User: How does a nanobody grip a site where greasy, aromatic strands lie beside loops bearing acidic side chains? The target is a bacterial DUF995 domain-containing protein.

Target sequence: MKRMLLASAILALSAGAALADNLAGYYGNTVVITAPDGKVTKSKVNADKSYSSVLPDGTTTQGTWAWKDDKTACFTQVTPAPAADQAPACFAIDAHKVGDSWSTKTPDGKAEIKYSLVAG

Starting nanobody: DVQLVESGGGLVQPGGSLRLSCAASGDLSSLYSMGWYRQAPGKQRELVATINNLGGTNYADSVKGRFTISRDNAKNTVYLQMNSLRPEDTAVYYCNAKFIVPFLLILDYWGQGTLVTVSS

The predicted pose of the binder on its target:
Amino acid sequence: MKRMLLASAILALSAGAALADNLAGYYGNTVVITAPDGKVTKSKVNADKSYSSVLPDGTTTQGTWAWKDDKTACFTQVTPAPAADQAPACFAIDAHKVGDSWSTKTPDGKAEIKYSLVAG
Amino acid sequence: DVQLVESGGGLVQPGGSLRLSCAASGDLSSLYSMGWYRQAPGKQRELVATINNLGGTNYADSVKGRFTISRDNAKNTVYLQMNSLRPEDTAVYYCNAKFIVPFLLILDYWGQGTLVTVSS
């Protein structure tokens, strides 16, 4: 298909290595996000480009996602309708698998945000 | 290491103008929106105006047409131009910054507040 366009082997364009999908382990599963105050958000990201989140107060949001580049995905809320000042949320995605737990620092560096990826 | 520094509050006569500033510093890579809230004595803190990282704005009905939020991205500073001030605008004004981190957790940071008094 695009072999004629690739004089170089930049993509040698072997499918597998050039098509890393850092969300592959997340599809059909739940990311559990625990804020420093212990409040929990649960998010699902699906291969069909849909997502949903359950907020600490039990309300839900739903929408779509897309890759911005090979590591950054952007999430656009659809339900409930986004507020006037609400833009797509974009962030770098690291590959994980069910059973993984990891953490990152809060933006002020003073606390941790804890993540786990759980089946279903 | 995230810090919000507010300035510009003071005493002004009805019909007057003030310009508030809020400069953000630190690791701002996940900064999603900034804005202003206010709290009058004996009242709940309420939204005044917000601006997201794409320039989308939102205003409380009570200030629409009188207040303008703007942003200088090079300085990571938001401004609230307050015109046609009324005694009802008297409050402590708080800068807010919202950070959104992977899988849609929102974290709020607040400034210490700057007093605006509108009095004859």

Model: It has to cover the nonpolar surface without stranding the charges nearby. Here CDR3 lies against the strands, while CDR1 and CDR2 meet the loop around the target's Asp85. All structures and binding outcomes here are computed predictions, not experimental measurements. Numbering runs sequentially along each chain, not by an antibody scheme.

User: What does Thr57His do? This CDR2 threonine only grazes the target's Ala84 and Asp85.

Model: The variant is predicted to bind better and becomes the best design so far. Histidine grazes the same residues, so the contacts don't explain the gain.

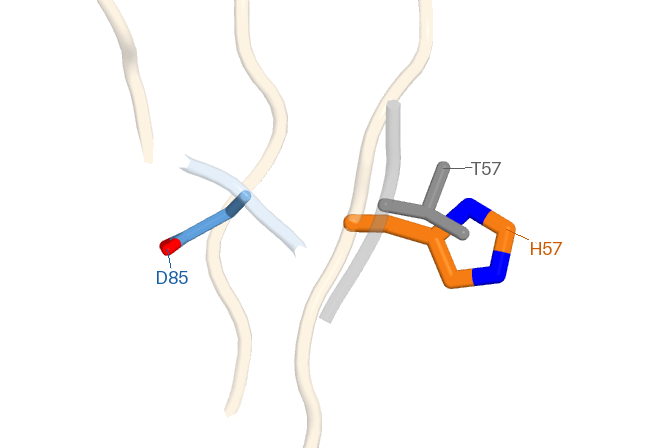
Thr57His beside the target's Asp85, with the old side chain in gray, the new one in orange and target residues in blue. These views use one predicted model apiece and draw its polar contacts as dashes; the text follows the consensus of the predictions, so the two can differ.

User: And Thr50Gly, also in CDR2? The threonine rests against the target's Asp85 and hydrogen-bonds to it.

Model: Predicted binding is essentially unchanged, and Thr50 stays. Glycine hardly reaches Asp85, which suggests that this hydrogen bond is dispensable, perhaps because the binder's Asn52 and Asn58 also meet that residue.

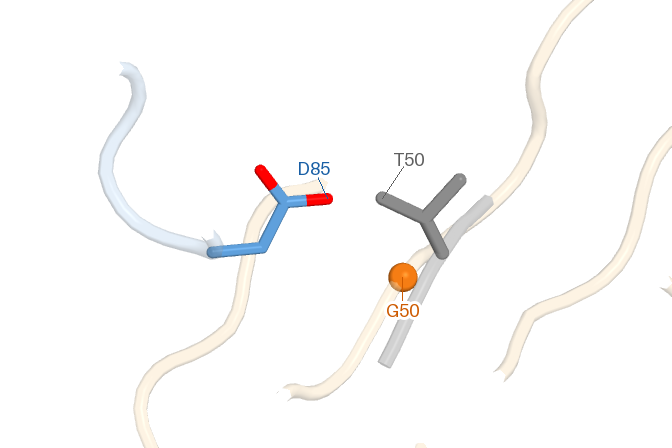
Thr50Gly near the target's Asp85.

User: In CDR3, Pro102 sits against the target's Phe91. What about Pro102Ala?

Model: That is expected to hurt. Alanine touches Phe91 and Tyr115, but the neighboring Phe103 of the binder loses the target's Leu23. Proline restricts the backbone, so it may help hold the loop in shape.

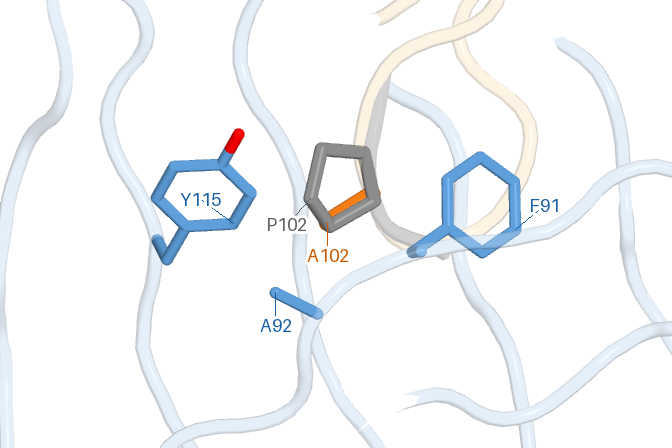
Pro102Ala with the target's Phe91, Ala92 and Tyr115.

User: How does Leu104Ile + Tyr109Arg fare? In CDR3, Leu104 lies against the target's Tyr51, Phe75 and Phe91, while Tyr109 contacts its Pro107 and Asp108, hydrogen-bonding to the latter.

Model: It ranks far lower, and no reliable pose emerges, so there are no new contacts to read. Isoleucine's branch near the backbone might fit poorly among the aromatics, or arginine might fail to replace the ring against Pro107. Either edit could be responsible.

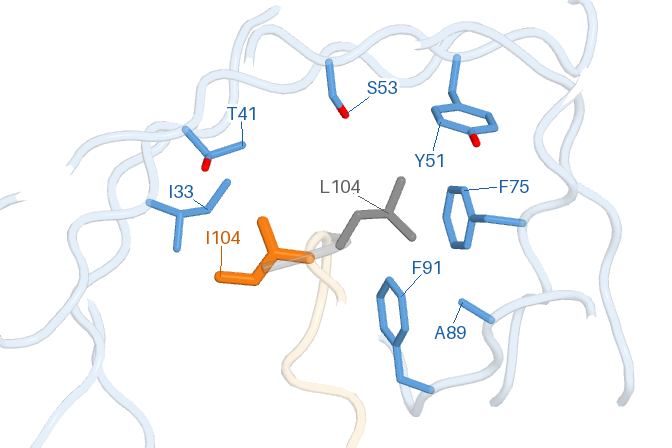
Leu104Ile among the target's Tyr51, Phe75 and Phe91.

User: Asp27 in CDR1 just brushes the target's Pro107. What happens with Asp27Val?

Model: Predicted binding is reduced. Valine makes the same faint contact, so the interface offers no clear reason.

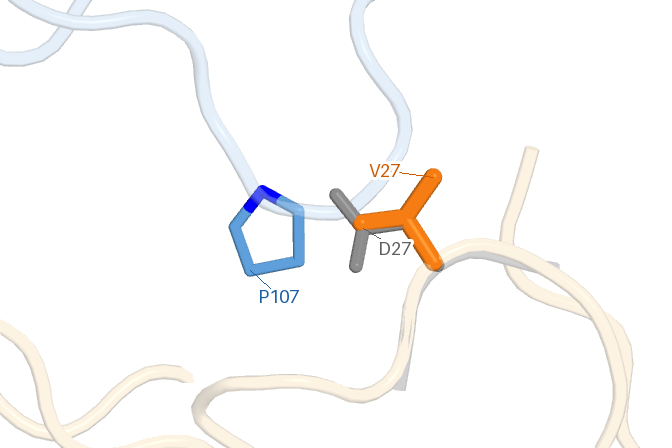
Asp27Val near the target's Pro107.

User: What about Thr50Arg + Pro102Val? The threonine hydrogen-bonds to the target's Asp85, and the proline meets its Phe91.

Model: The pair is predicted to bind far worse. Arg50 forms a salt bridge with Asp85 and Val102 touches Phe91 and Tyr115, yet the binder's Phe103 again loses Leu23. Removing the proline plausibly contributes, given the alanine result, though a bulky arginine may carry its own cost. A new salt bridge is no guarantee of a gain.

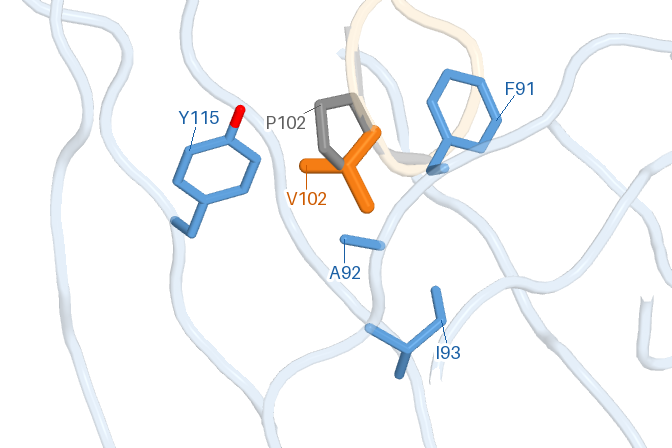
Pro102Val with the target's Phe91, Ile93 and Tyr115.

User: Consider Tyr32Met + Asn58Pro. Tyr32 in CDR1 leans on the target's Ala87 and hydrogen-bonds to its backbone, and Asn58 in CDR2 rests on Asp85.

Model: Together they are predicted to impair binding. Methionine finds no lasting contact, proline scarcely reaches Asp85, and the binder's Thr50 loses its hydrogen bond there. The hold on this target loop seems to loosen, though neither edit can be singled out.

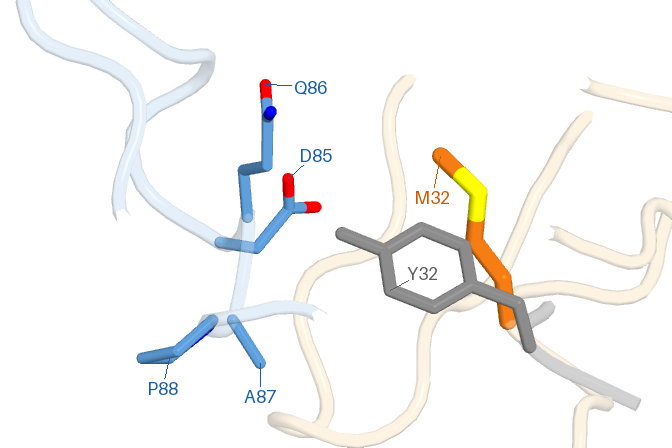
Tyr32Met beside the target's Asp85, Gln86, Ala87 and Pro88.

User: Phe103 in CDR3 nestles among the target's Leu23, Tyr26, Val31, Ile33, Val45 and Ile93, and its backbone hydrogen-bonds to Ser43. What does Phe103Leu do?

Model: It ranks lower. Leucine keeps the backbone bond but packs only against Tyr26 and Val31. It is probably too small to fill the pocket as the ring does.

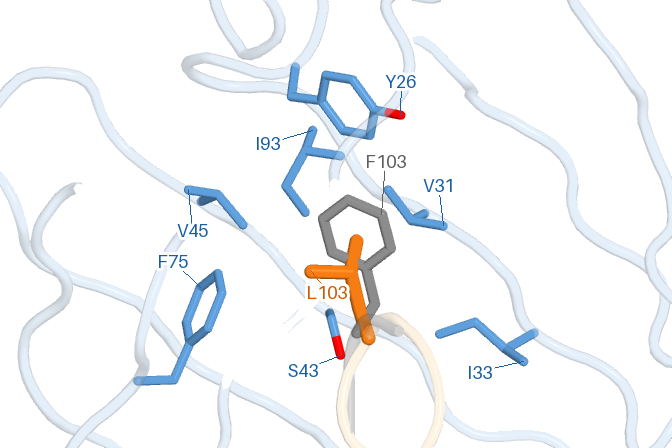
Phe103Leu among the target's Tyr26, Val31, Ile33, Ser43, Val45 and Ile93.

User: And Phe103Thr, putting a polar side chain in that same pocket?

Model: This variant is also predicted to bind worse. Threonine hydrogen-bonds to the target's Ser43 but gives up the nonpolar packing, and a polar contact apparently cannot make up for that.

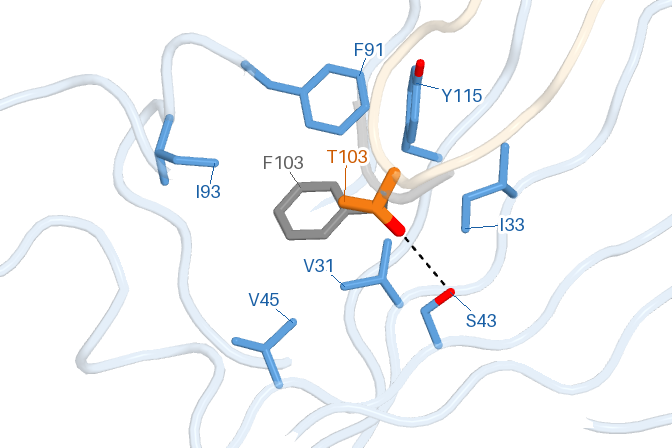
Phe103Thr with the target's Val31, Ile33, Ser43 and Val45.

User: Asn52 in CDR2 lies against the target's Asp85 and hydrogen-bonds to its backbone. How does Asn52His do?

Model: It is expected to hurt. Histidine merely skims the target's Ala83. The binder's Thr50 loses its hydrogen bond to Asp85, Asn58 loses its packing there, and Tyr32 trades its bond to Ala87 for one to Gln86. The compact amide likely positions this loop in a way the larger ring cannot.

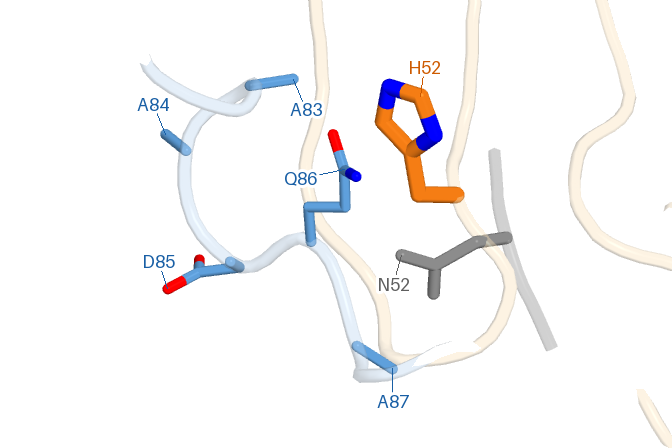
Asn52His by the target's loop from Ala83 to Ala87.

User: Val101 in CDR3 touches the target's Ile113. What about Val101Tyr?

Model: Predicted binding is about the same, so valine stays. Tyrosine adds the target's Thr104 and Pro107, but the binder's Val2, Phe103 and Leu107 each give up a contact. The gains and losses may cancel.

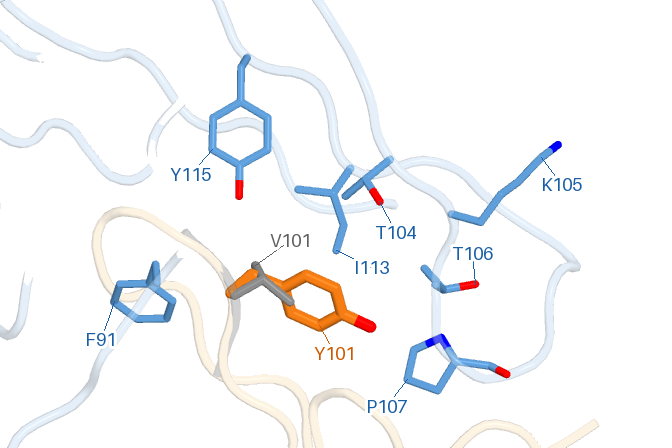
Val101Tyr with the target's Thr104, Pro107 and Ile113.

User: What of Leu105Ile + Asp108Arg, both in CDR3? Leu105 contacts the target's Ile33, Ala35 and Ile113, while the binder's Asp108 has no stable partner on the target.

Model: The pair is predicted to improve binding, and both edits join the best design so far. Ile105 keeps only Ile33, and Arg108 has no stable partner either. The binder's Pro102 gains Tyr115, while Phe103 gains Phe91 but loses Leu23 and its bond to Ser43. The loop may settle differently, or the charge reversal may suit the target's own Asp108, but the credit cannot be divided.

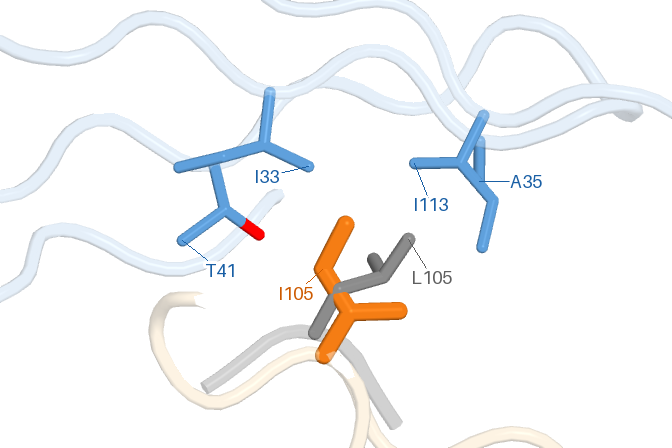
Leu105Ile with the target's Ile33, Ala35, Thr41 and Ile113.

User: Leu107 in CDR3 rests on the target's Thr106 and Pro107. What does Leu107Ser do?

Model: It ranks higher and is carried forward. Serine makes no persistent contact, but the binder's Ile106 now reaches Ile113, and Phe103 exchanges Tyr115 for Phe75. A smaller, polar residue may free the loop to seat its other side chains better.

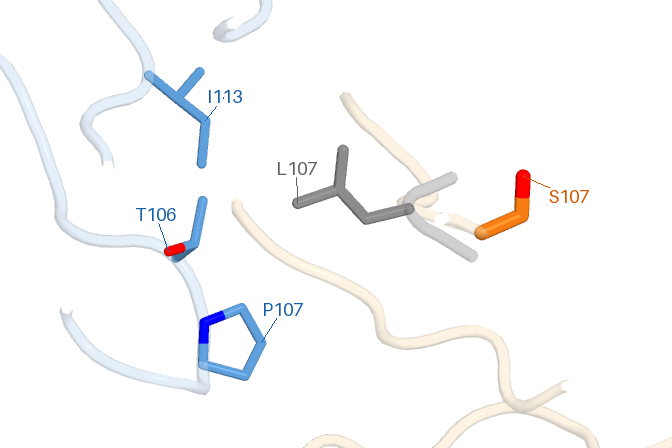
Leu107Ser near the target's Thr106, Pro107 and Ile113.

User: How about Asp27Asn + Leu54Arg? Asp27 only brushes the target's Pro107, and Leu54 in CDR2 lies on its Ala87.

Model: Predicted binding holds roughly level, and neither edit is kept. Asn27 hydrogen-bonds to the backbone of Pro107 and Arg54 spans Ala87 and Pro88, while the binder's Val101 loses Pro107. These added contacts may be too peripheral to matter much.

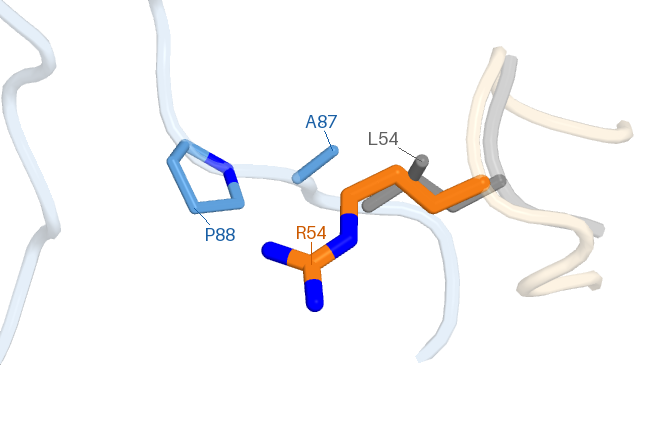
Leu54Arg with the target's Ala87 and Pro88.

User: And Phe103Val + Arg108His? Phe103 now sits among the target's Tyr26, Val31, Ile33, Val45, Phe75, Phe91 and Ile93, while Arg108 grazes its Thr106 and Ala111.

Model: This variant is predicted to bind far worse, and its placement is too uncertain to assign contacts. An underfilled pocket would fit the leucine and threonine results, although His108 may share the blame.

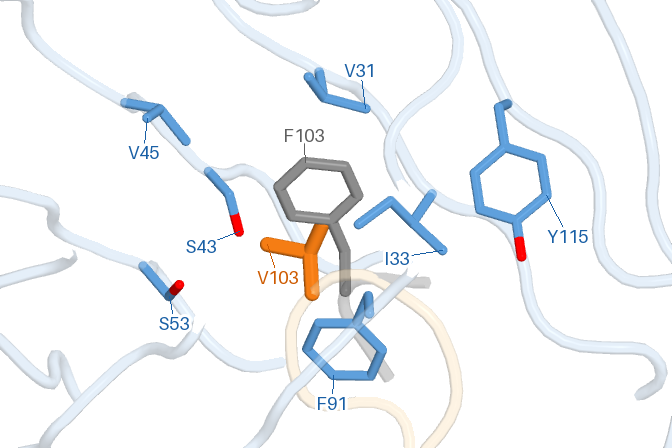
Phe103Val with the target's Val31, Ile33, Val45 and Phe91.

User: What happens with Ser30Ile + Asn58Thr? Ser30 in CDR1 hardly meets the target's Pro107, and Asn58 rests on its Asp85.

Model: It ranks about the same and is not carried forward. Ile30 settles against Pro107 and Thr58 keeps the Asp85 contact, while the binder's Leu104 loses Ala35. Both positions seem to tolerate these edits, at least in combination.

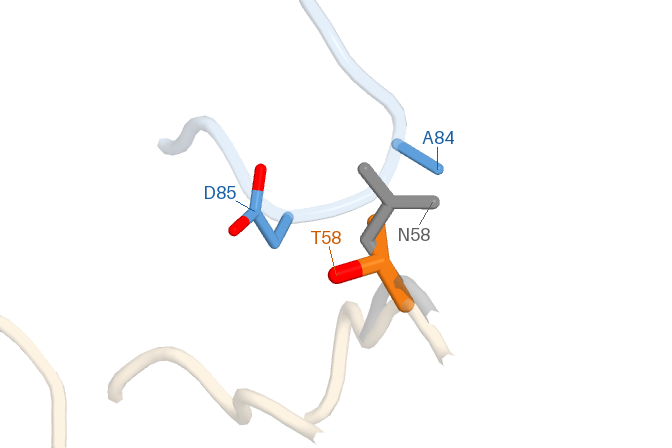
Asn58Thr beside the target's Ala84 and Asp85.

User: What does Tyr32Lys do? The tyrosine still lies on the target's Ala87 and hydrogen-bonds to its backbone.

Model: Predicted binding is reduced. Lysine keeps the hydrogen bond but not the packing. The binder's Asn52 and Leu54 also slip off Ala87, and Thr50 stops packing on Asp85. As the methionine variant also suggests, a flexible chain may not brace this region as the ring does.

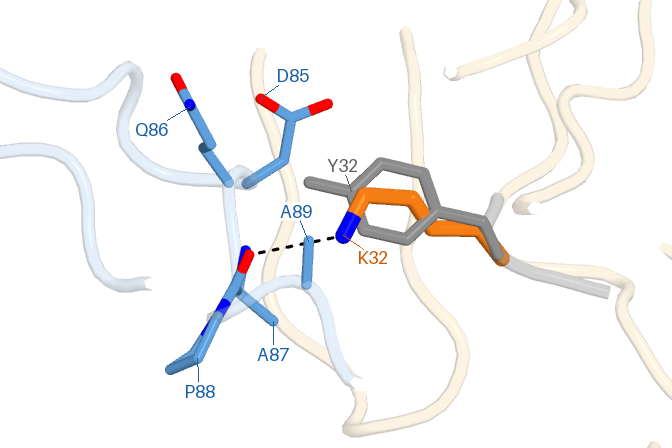
Tyr32Lys by the target's loop from Asp85 to Ala89.

User: Which design comes out best overall?

Model: The one carrying Thr57His + Leu105Ile + Leu107Ser + Asp108Arg. It is predicted to bind far better than the start, with a confidently modelled interface.

Final nanobody: DVQLVESGGGLVQPGGSLRLSCAASGDLSSLYSMGWYRQAPGKQRELVATINNLGGHNYADSVKGRFTISRDNAKNTVYLQMNSLRPEDTAVYYCNAKFIVPFLIISRYWGQGTLVTVSS

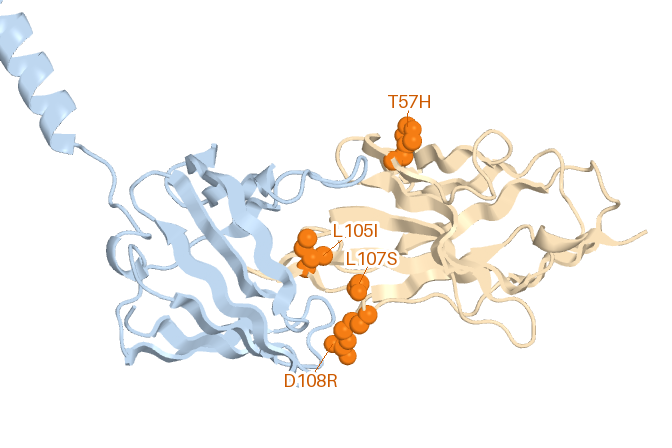
The whole final complex, with the target in pale blue, the binder in pale orange and side chains that differ from the start as orange spheres.

User: So what does this target want from a binder?

Model: The predictions favor a nonpolar CDR3 tip built around a large aromatic side chain, Phe103, in the pocket lined by the target's Tyr26, Val31, Ile33, Val45, Phe75, Phe91 and Ile93. Beside it, they favor Pro102 against Phe91 and Tyr115. Leu104, which ends up on Ile33, Ala35 and Ile113, and Tyr109, on the target's Pro107 and Asp108, look worth keeping, though they were only changed together.

At the target's Asp85 and Ala87, the predictions favor a compact Asn52 and an aromatic Tyr32, both bonding to the backbone. They also favor His57, a small polar Ser107, and Ile105 paired with Arg108, none of which gains direct contacts.

They argue against shrinking Phe103, replacing Pro102, enlarging Asn52, swapping Tyr32 for a flexible chain or placing valine at binder position 27. Extra contacts around the rim bring no clear predicted gain, so the fit of the pocket and the loops around it comes first.